The starting design was a nanobody against 2-iminobutanoate/2-iminopropanoate deaminase, sitting on a patch of the enzyme's loops.

Target: MPIQRLQTNARMSQAVIANGFIFLAGQVASDTTADVAGQTAQIVAKIDALLKEAGSDKTRIVQATIWLADHKTFAEMNTVWDAWVPEGHAPARACVESALAFPPYTVEIGIIAAV

Starting nanobody: EVQLQASGGGLVQAGGSLRLSCAASGRTDDNRVMAWFRQAPGKEREFVTAILLFMDSTSYTDSVKGRFTISRDNAKNTVYLEMNSLKPEDTAVYYCATAKFKRGLDPRKPEEYDYWGQGTQVTVSS

Here is the predicted structure of the unmutated complex.
Amino acid sequence: MPIQRLQTNARMSQAVIANGFIFLAGQVASDTTADVAGQTAQIVAKIDALLKEAGSDKTRIVQATIWLADHKTFAEMNTVWDAWVPEGHAPARACVESALAFPPYTVEIGIIAAV
Amino acid sequence: EVQLQASGGGLVQAGGSLRLSCAASGRTDDNRVMAWFRQAPGKEREFVTAILLFMDSTSYTDSVKGRFTISRDNAKNTVYLEMNSLKPEDTAVYYCATAKFKRGLDPRKPEEYDYWGQGTQVTVSS
């Protein structure tokens, strides 16, 4: 099976499909003026769209990594995450604090899903 | 080296709209931040909006949120500022600026930017 790439530019692909898995680039908000909950909402919507384009959906997510610019926003991010995660399909999740590449970002989420 | 040409300013009545353009020459990739700043007479140059081209991520100052939209046209190496519901307080010279993206670049800080356009005047009458 060949490696498939979605939404590719010179630096990166938004999704890579290989060996039965879908690897998403770290997802960030398009409108960084939004607060943590608003940025999280934009991110999970992007994840939904990318997984759909790859022929999958959020029930197939196996691993999620969440980087917060400020760990104190953990509860605010979770308010959106918990409402979004399908019952019975929570992925293996890590949530850590890290400076993000562009300071207006408050949340970044990396996803691995099954095809 | 990058040269920026800002245009599209003018006189408009309150509540009106304008579209500013910032044409870049010499730019070769999306590894840049493009921004608009403005300066009213007797005031410091202030941040209006920015776009991280690589990710199409945008940031706005509070006073323009919901009224102004930054966008780009890759084919023309041009960034736009759509300004709606203009107020007399928006009267200023508008400058476009650019910086090569690096981790930690804060788009709201004018000292982050390497190249500046000459500016275009926007005047909003009561």

With each chain numbered sequentially, not by an antibody scheme, CDR1's Asn31 hydrogen-bonded to target Arg11. CDR2 paired backbone to backbone with target Ser30 and Thr32, beside framework contacts to target Thr33. CDR3 lay along target Ala101 to Pro104. Every structure and outcome here came from computer prediction, not from an assay. All substitutions were in the nanobody.

## Variant 1

Phenylalanine 54 went to isoleucine and threonine 58 to isoleucine. Phe54 had packed on target Arg11 and Met12; Thr58 had hydrogen-bonded to target Ser30 and Thr32. The pair was predicted to strengthen binding and became the working design. Ile54 kept target Arg11 and gained a backbone bond to Asn9, while Ser57 picked up target Phe102. Ile58 retained the backbone pairing, suggesting the threonine hydroxyl was dispensable.

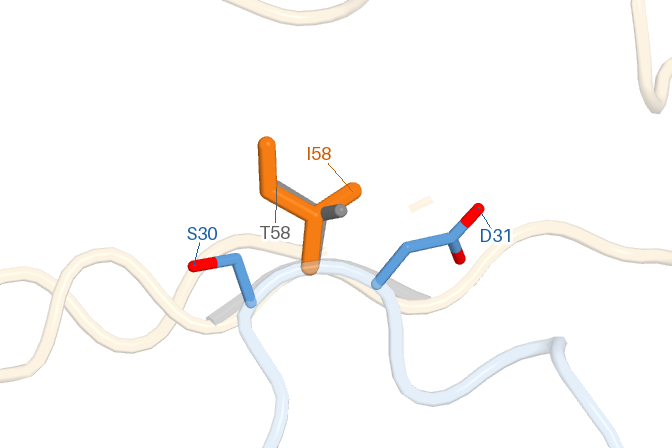
Threonine 58 to isoleucine beside target Ser30 and Asp31, with the old side chain gray, the new orange and the target blue. Each close-up shows one of several predicted models, with close polar atoms joined by dashes; the text follows the consensus of the predictions, so the two can differ.

## Variant 2

Next came leucine 52 to glutamine, isoleucine 54 to threonine and isoleucine 58 to asparagine. These positions had contacted target Phe102, Asn9/Arg11 and Ser30/Thr32, respectively. Predicted binding weakened sharply, and no reliable pose emerged. Making the side chains polar may have cost hydrophobic packing.

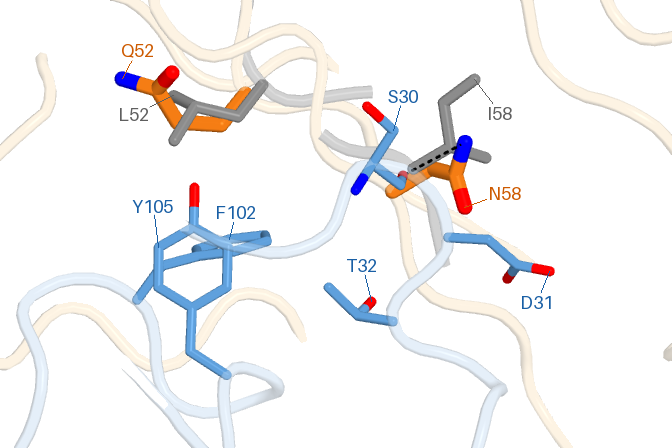
Positions 52 (glutamine) and 58 (asparagine) with target Ser30, Thr32 and Phe102.

## Variant 3

This changed asparagine 31 to aspartate, leucine 52 to isoleucine and leucine 105 to isoleucine. Asn31 had bonded to target Arg11, Leu52 had packed on target Phe102, and Leu105 had grazed target Ala101 to Pro103. Affinity was expected to fall steeply. Conservative as the substitutions looked, the placement became too uncertain to explain why.

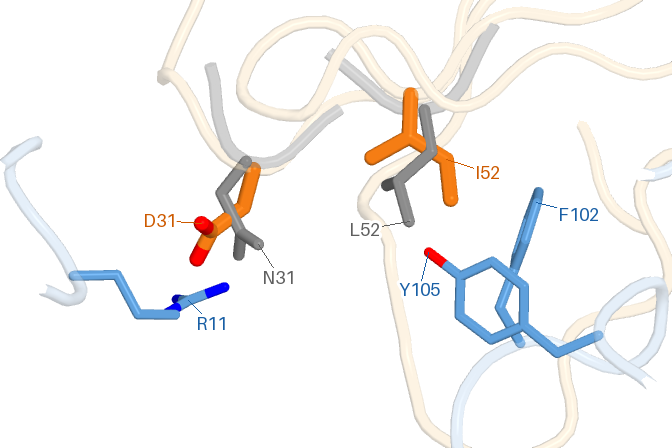
Substitutions to Asp31 and Ile52, overlaid on the earlier pose, with target Arg11 and Phe102.

## Variant 4

The substitutions were isoleucine 54 to glutamine, aspartate 56 to tyrosine and serine 59 to arginine. The old residues had met target Asn9/Arg11, Ser30 (faintly) and Pro104, respectively. Together they were expected to hurt badly. No dependable complex formed; the larger side chains possibly crowded CDR2.

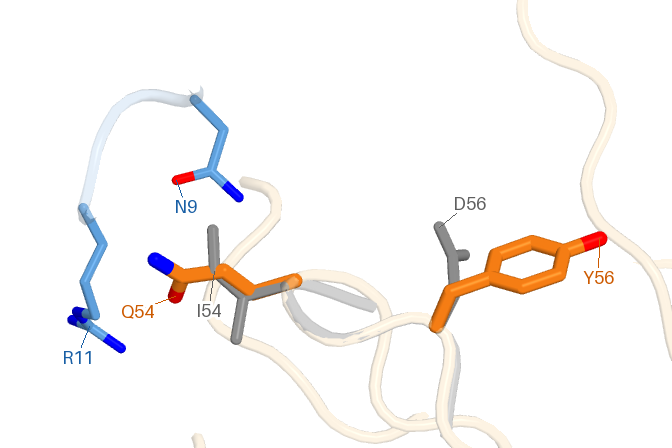
Substitutions to Gln54 and Tyr56, overlaid on the earlier pose, with target Asn9 and Arg11.

## Variant 5

Here it was valine 33 to serine, serine 57 to tryptophan and arginine 103 to aspartate. Val33 had brushed target Phe102, Ser57 had hydrogen-bonded to target Ala29 and Tyr105, and Arg103 had rested on target Ala101. Much weaker binding was predicted, with the docking unresolved. Tryptophan plausibly could not fit serine's niche.

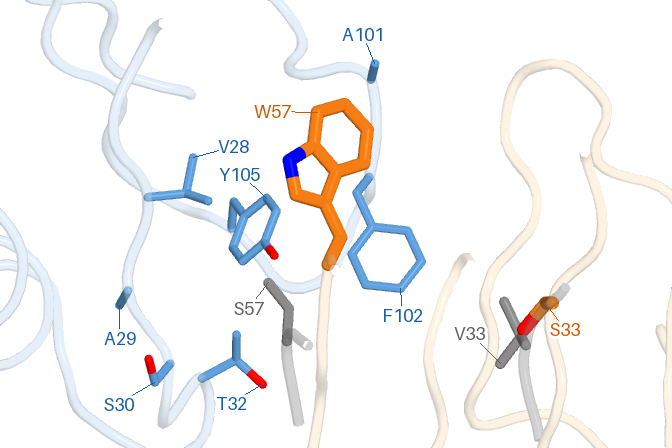
Substitutions to Trp57 and Ser33 with target Ala29, Phe102 and Tyr105.

## Variant 6

Leucine 52 to phenylalanine came with leucine 105 to proline and proline 107 to leucine. All three had touched target Phe102, Leu105 only lightly, and Pro107 also Pro104. This was expected to reduce affinity greatly. The pose was unreliable, perhaps because relocating a proline reshaped CDR3.

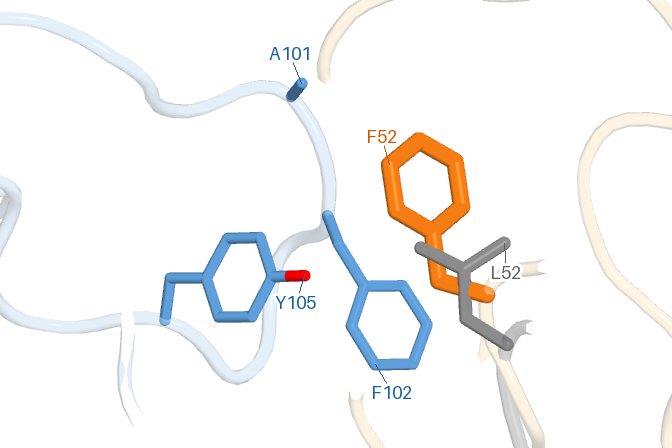
Leucine 52 to phenylalanine with target Ala101, Phe102 and Tyr105.

## Variant 7

This combined leucine 52 to valine, phenylalanine 101 to tyrosine and aspartate 106 to tyrosine. Leu52 and Phe101 had shared target Phe102, and Asp106 had lain against target Pro103. The prediction was a severe loss of binding, without a trustworthy arrangement. Packing around target Phe102 may have suffered.

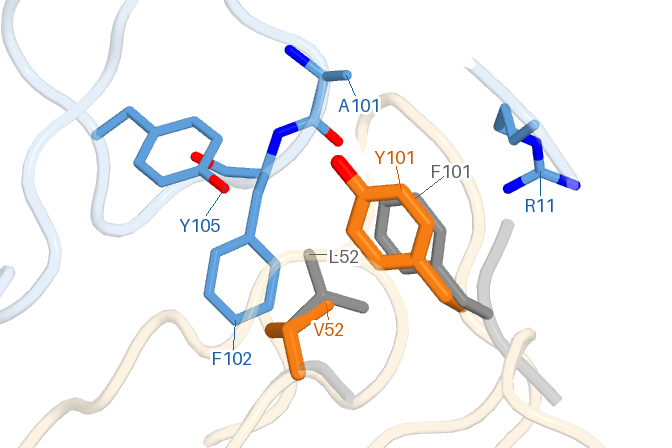
Substitutions to Tyr101 and Val52, overlaid on the earlier pose, with target Ala101 and Phe102.

## Variant 8

Aspartate 56 went to glutamate, arginine 103 to methionine and aspartate 106 to leucine. Their target neighbors had been Ser30 (barely), Ala101 and Pro103. Expected affinity dropped heavily, and with no settled pose the cause stayed unclear.

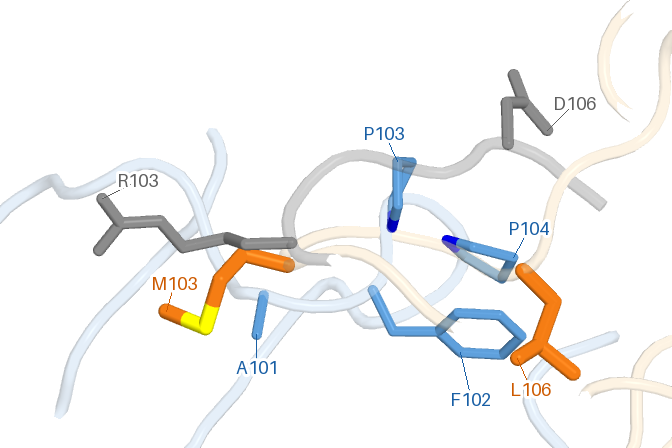
Substitutions to Met103 and Leu106, overlaid on the earlier pose, with target Ala101 and Pro103.

## Variant 9

Leucine 52 to aspartate, isoleucine 58 to valine and serine 59 to asparagine altered residues contacting target Phe102, Ser30/Thr32 and Pro104, respectively. The set was predicted to weaken binding. Val58 kept the pairing, Asp52 bonded to target Tyr105 and Asn59 to target Thr32. However, the bonds from Asn31 to target Arg11 and Ile54 to target Asn9 disappeared, possibly outweighing those gains.

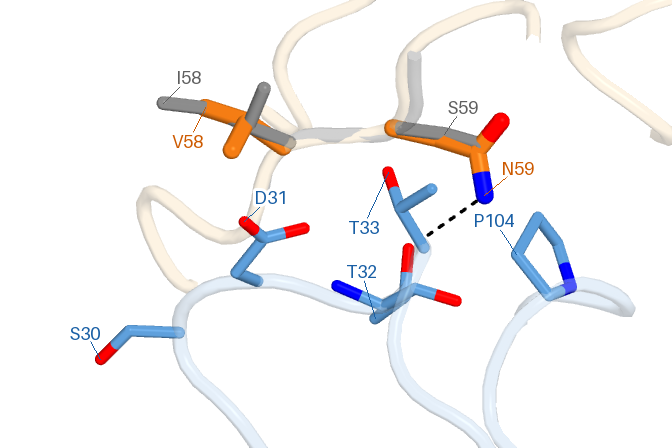
Substitutions to Val58 and Asn59 with target Ser30, Thr32 and Pro104.

## Variant 10

This tried asparagine 31 to threonine, isoleucine 54 to valine and arginine 108 to tyrosine. Asn31 and Ile54 had both engaged target Arg11; Arg108 had skimmed target Pro103 and Pro104. It was expected to hurt considerably, and the nanobody could not be placed with confidence. Shorter side chains may have fallen short of target Arg11.

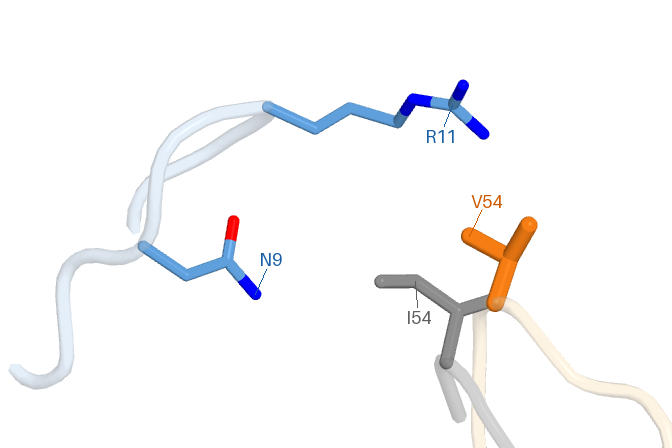
Isoleucine 54 to valine with target Asn9 and Arg11.

## Variant 11

Serine 57 to isoleucine joined arginine 103 to leucine and leucine 105 to phenylalanine. Ser57 had bonded to target Ala29 and Tyr105, Arg103 had packed on target Ala101, and Leu105 had hardly touched. Binding was predicted to weaken greatly. No credible pose remained, conceivably because isoleucine lacks serine's hydroxyl.

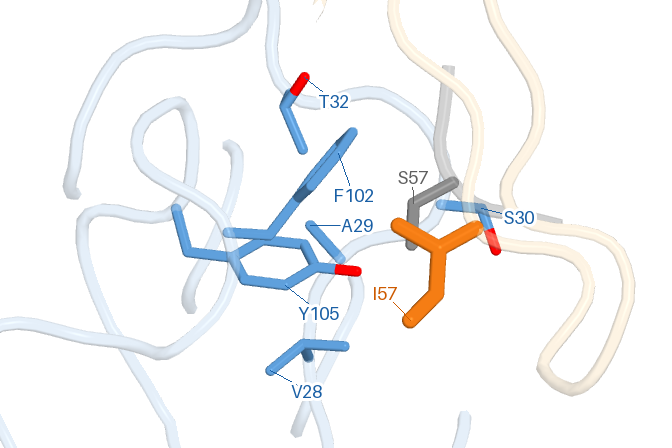
Serine 57 to isoleucine with target Ala29, Phe102 and Tyr105.

## Variant 12

Arginine 103 went to valine and aspartate 106 to asparagine, at contacts with target Ala101 and Pro103. These were expected to reduce affinity. Val103 still met target Ala101, but Asn106 made no lasting contact and Ile54 lost its bond to target Asn9, which may explain the decline.

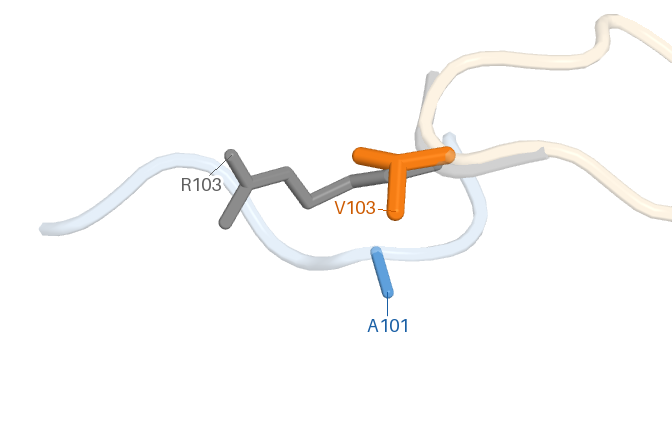
Arginine 103 to valine with target Ala101.

## Variant 13

Asparagine 31 to glycine and aspartate 56 to serine replaced a partner of target Arg11 and a marginal neighbor of target Ser30. Far weaker binding was predicted. Ser56 stayed marginal, Gly31 lost contact, and Ser57 came off target Phe102. The missing bond to target Arg11 seemed the likeliest cause.

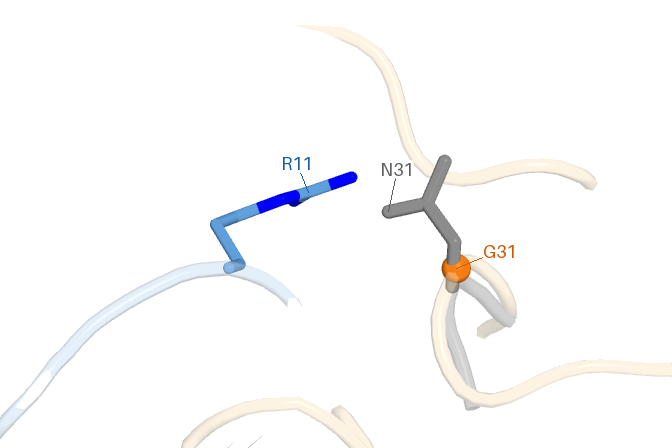
Asparagine 31 to glycine with target Arg11.

## Variant 14

This made isoleucine 58 to asparagine, phenylalanine 101 to tryptophan and arginine 108 to tryptophan. Ile58 had paired with target Ser30/Thr32, Phe101 had covered target Ala101/Phe102, and Arg108 had grazed target Pro103/Pro104. The combination was expected to hurt. Asn58 preserved the pairing and Trp108 packed on target Pro104, but Trp101 lost target Phe102, probably the more valuable contact.

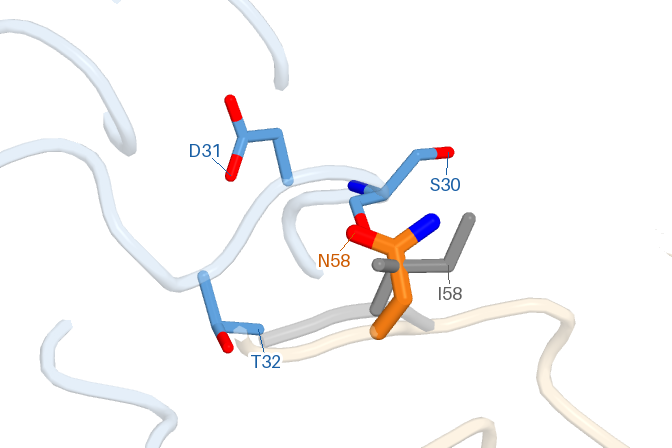
Isoleucine 58 to asparagine with target Ser30, Asp31 and Thr32.

## Variant 15

Leucine 52 to lysine, isoleucine 54 to threonine and serine 59 to threonine changed contacts with target Phe102, Asn9/Arg11 and Pro104, respectively. Predicted affinity fell a long way. Lys52 and Thr59 kept their partners, but Thr54 disengaged and Asn31 lost its bond, again implicating target Arg11.

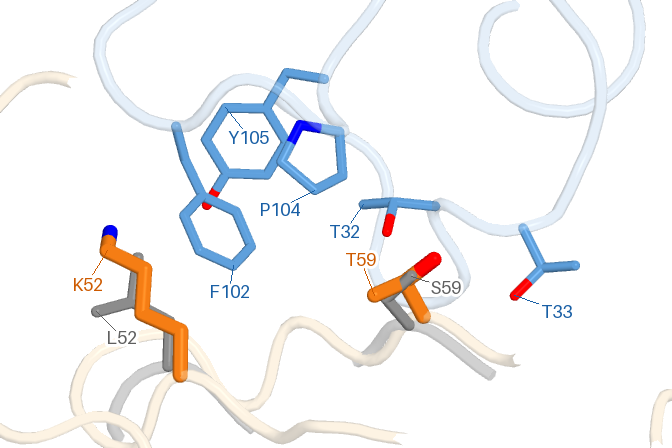
Substitutions to Lys52 and Thr59 with target Phe102 and Pro104.

## Variant 16

Aspartate 56 went to glycine, arginine 103 to phenylalanine and glutamate 111 to aspartate. Asp56 had brushed target Ser30, Arg103 had packed on target Ala101, and Glu111 had no stable contact. The trio was expected to enhance affinity and became the working design. Phe103 spread across target Ala99, Leu100 and Ala101, while the other two gained no contacts. A broad ring plausibly suited this nonpolar stretch, though it was never tested alone.

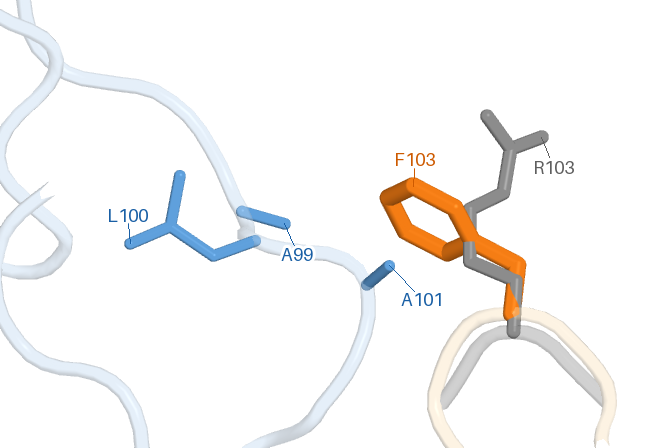
Arginine 103 to phenylalanine with target Ala99, Leu100 and Ala101.

## Variant 17

This introduced asparagine 31 to aspartate, valine 33 to phenylalanine and aspartate 106 to glutamate. The originals had touched target Arg11, Phe102 (lightly) and Pro103. Binding was predicted to weaken markedly. Asp31 formed a salt bridge with target Arg11, Phe33 packed on target Phe102, and Glu106 spanned target Phe102 to Pro104. Yet Ser59, Tyr60 and Phe101 lost their holds on target Pro104, Thr33 and Phe102, suggesting the added bulk displaced established contacts.

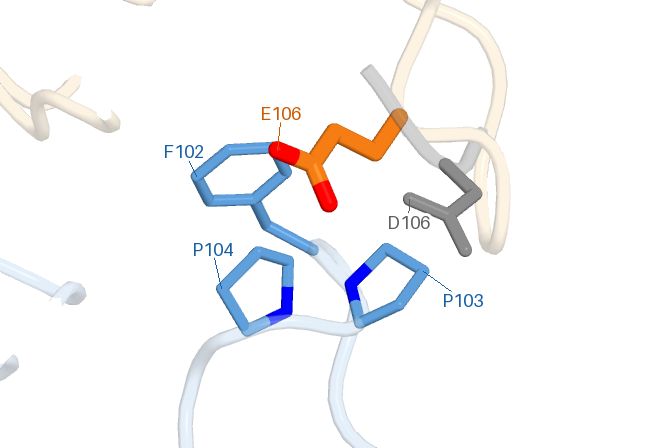
Aspartate 106 to glutamate with target Phe102, Pro103 and Pro104.

## Variant 18

Isoleucine 54 to tyrosine came with lysine 100 to arginine and glutamate 112 to asparagine. Only Ile54 had steadily contacted the target, at Asn9 and Arg11. This was expected to help, and it was carried forward. Tyr54 kept the backbone bond to target Asn9 and packed on both Arg11 and Met12. The ring's reach may have contributed, though the other two substitutions, still without steady contacts, could have acted indirectly.

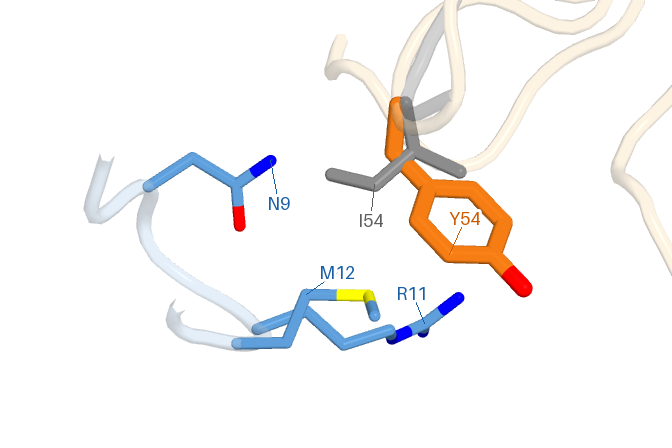
Isoleucine 54 to tyrosine with target Asn9, Arg11 and Met12.

## What the predictions favored

Variant 18 was the best overall, with a confidently modelled interface and far stronger predicted binding than the start. It carried Tyr54, Gly56, Ile58, Arg100, Phe103, Asp111 and Asn112.

Final nanobody: EVQLQASGGGLVQAGGSLRLSCAASGRTDDNRVMAWFRQAPGKEREFVTAILLYMGSISYTDSVKGRFTISRDNAKNTVYLEMNSLKPEDTAVYYCATARFKFGLDPRKPDNYDYWGQGTQVTVSS

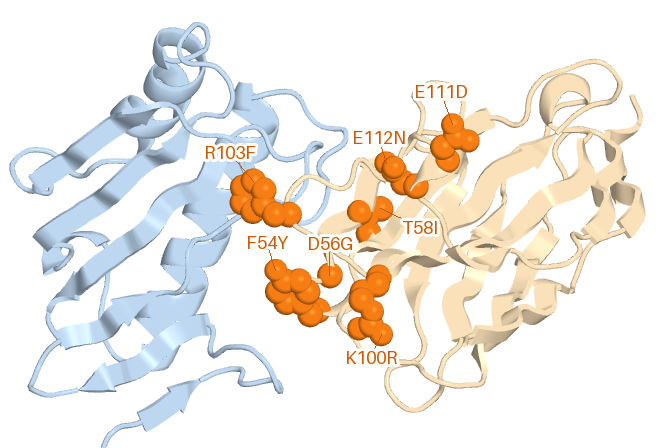
The final complex, with the target pale blue, the nanobody pale orange and side chains differing from the start as orange spheres.

Because substitutions came in groups, these preferences were inferences. Around target Phe102, the predictions favored keeping nanobody Leu52, Phe101 and Pro107, with Asp106 against target Pro103. Target Ala99 to Ala101 suited an aromatic ring at nanobody position 103, next to the backbone bond from Gly104. Target Arg11 favored nanobody Asn31 plus a sizeable residue at 54, with tyrosine also reaching target Met12.

The backbone pairing with target Ser30 and Thr32 survived several side chains at nanobody position 58, isoleucine being the one retained. Target Ala29 and Tyr105 favored the small, hydrogen-bonding nanobody Ser57. The things to avoid were bulk at 57, short side chains at 54, replacing Asn31 or Leu52, and adding hydrogen bonds or salt bridges at the expense of existing contacts.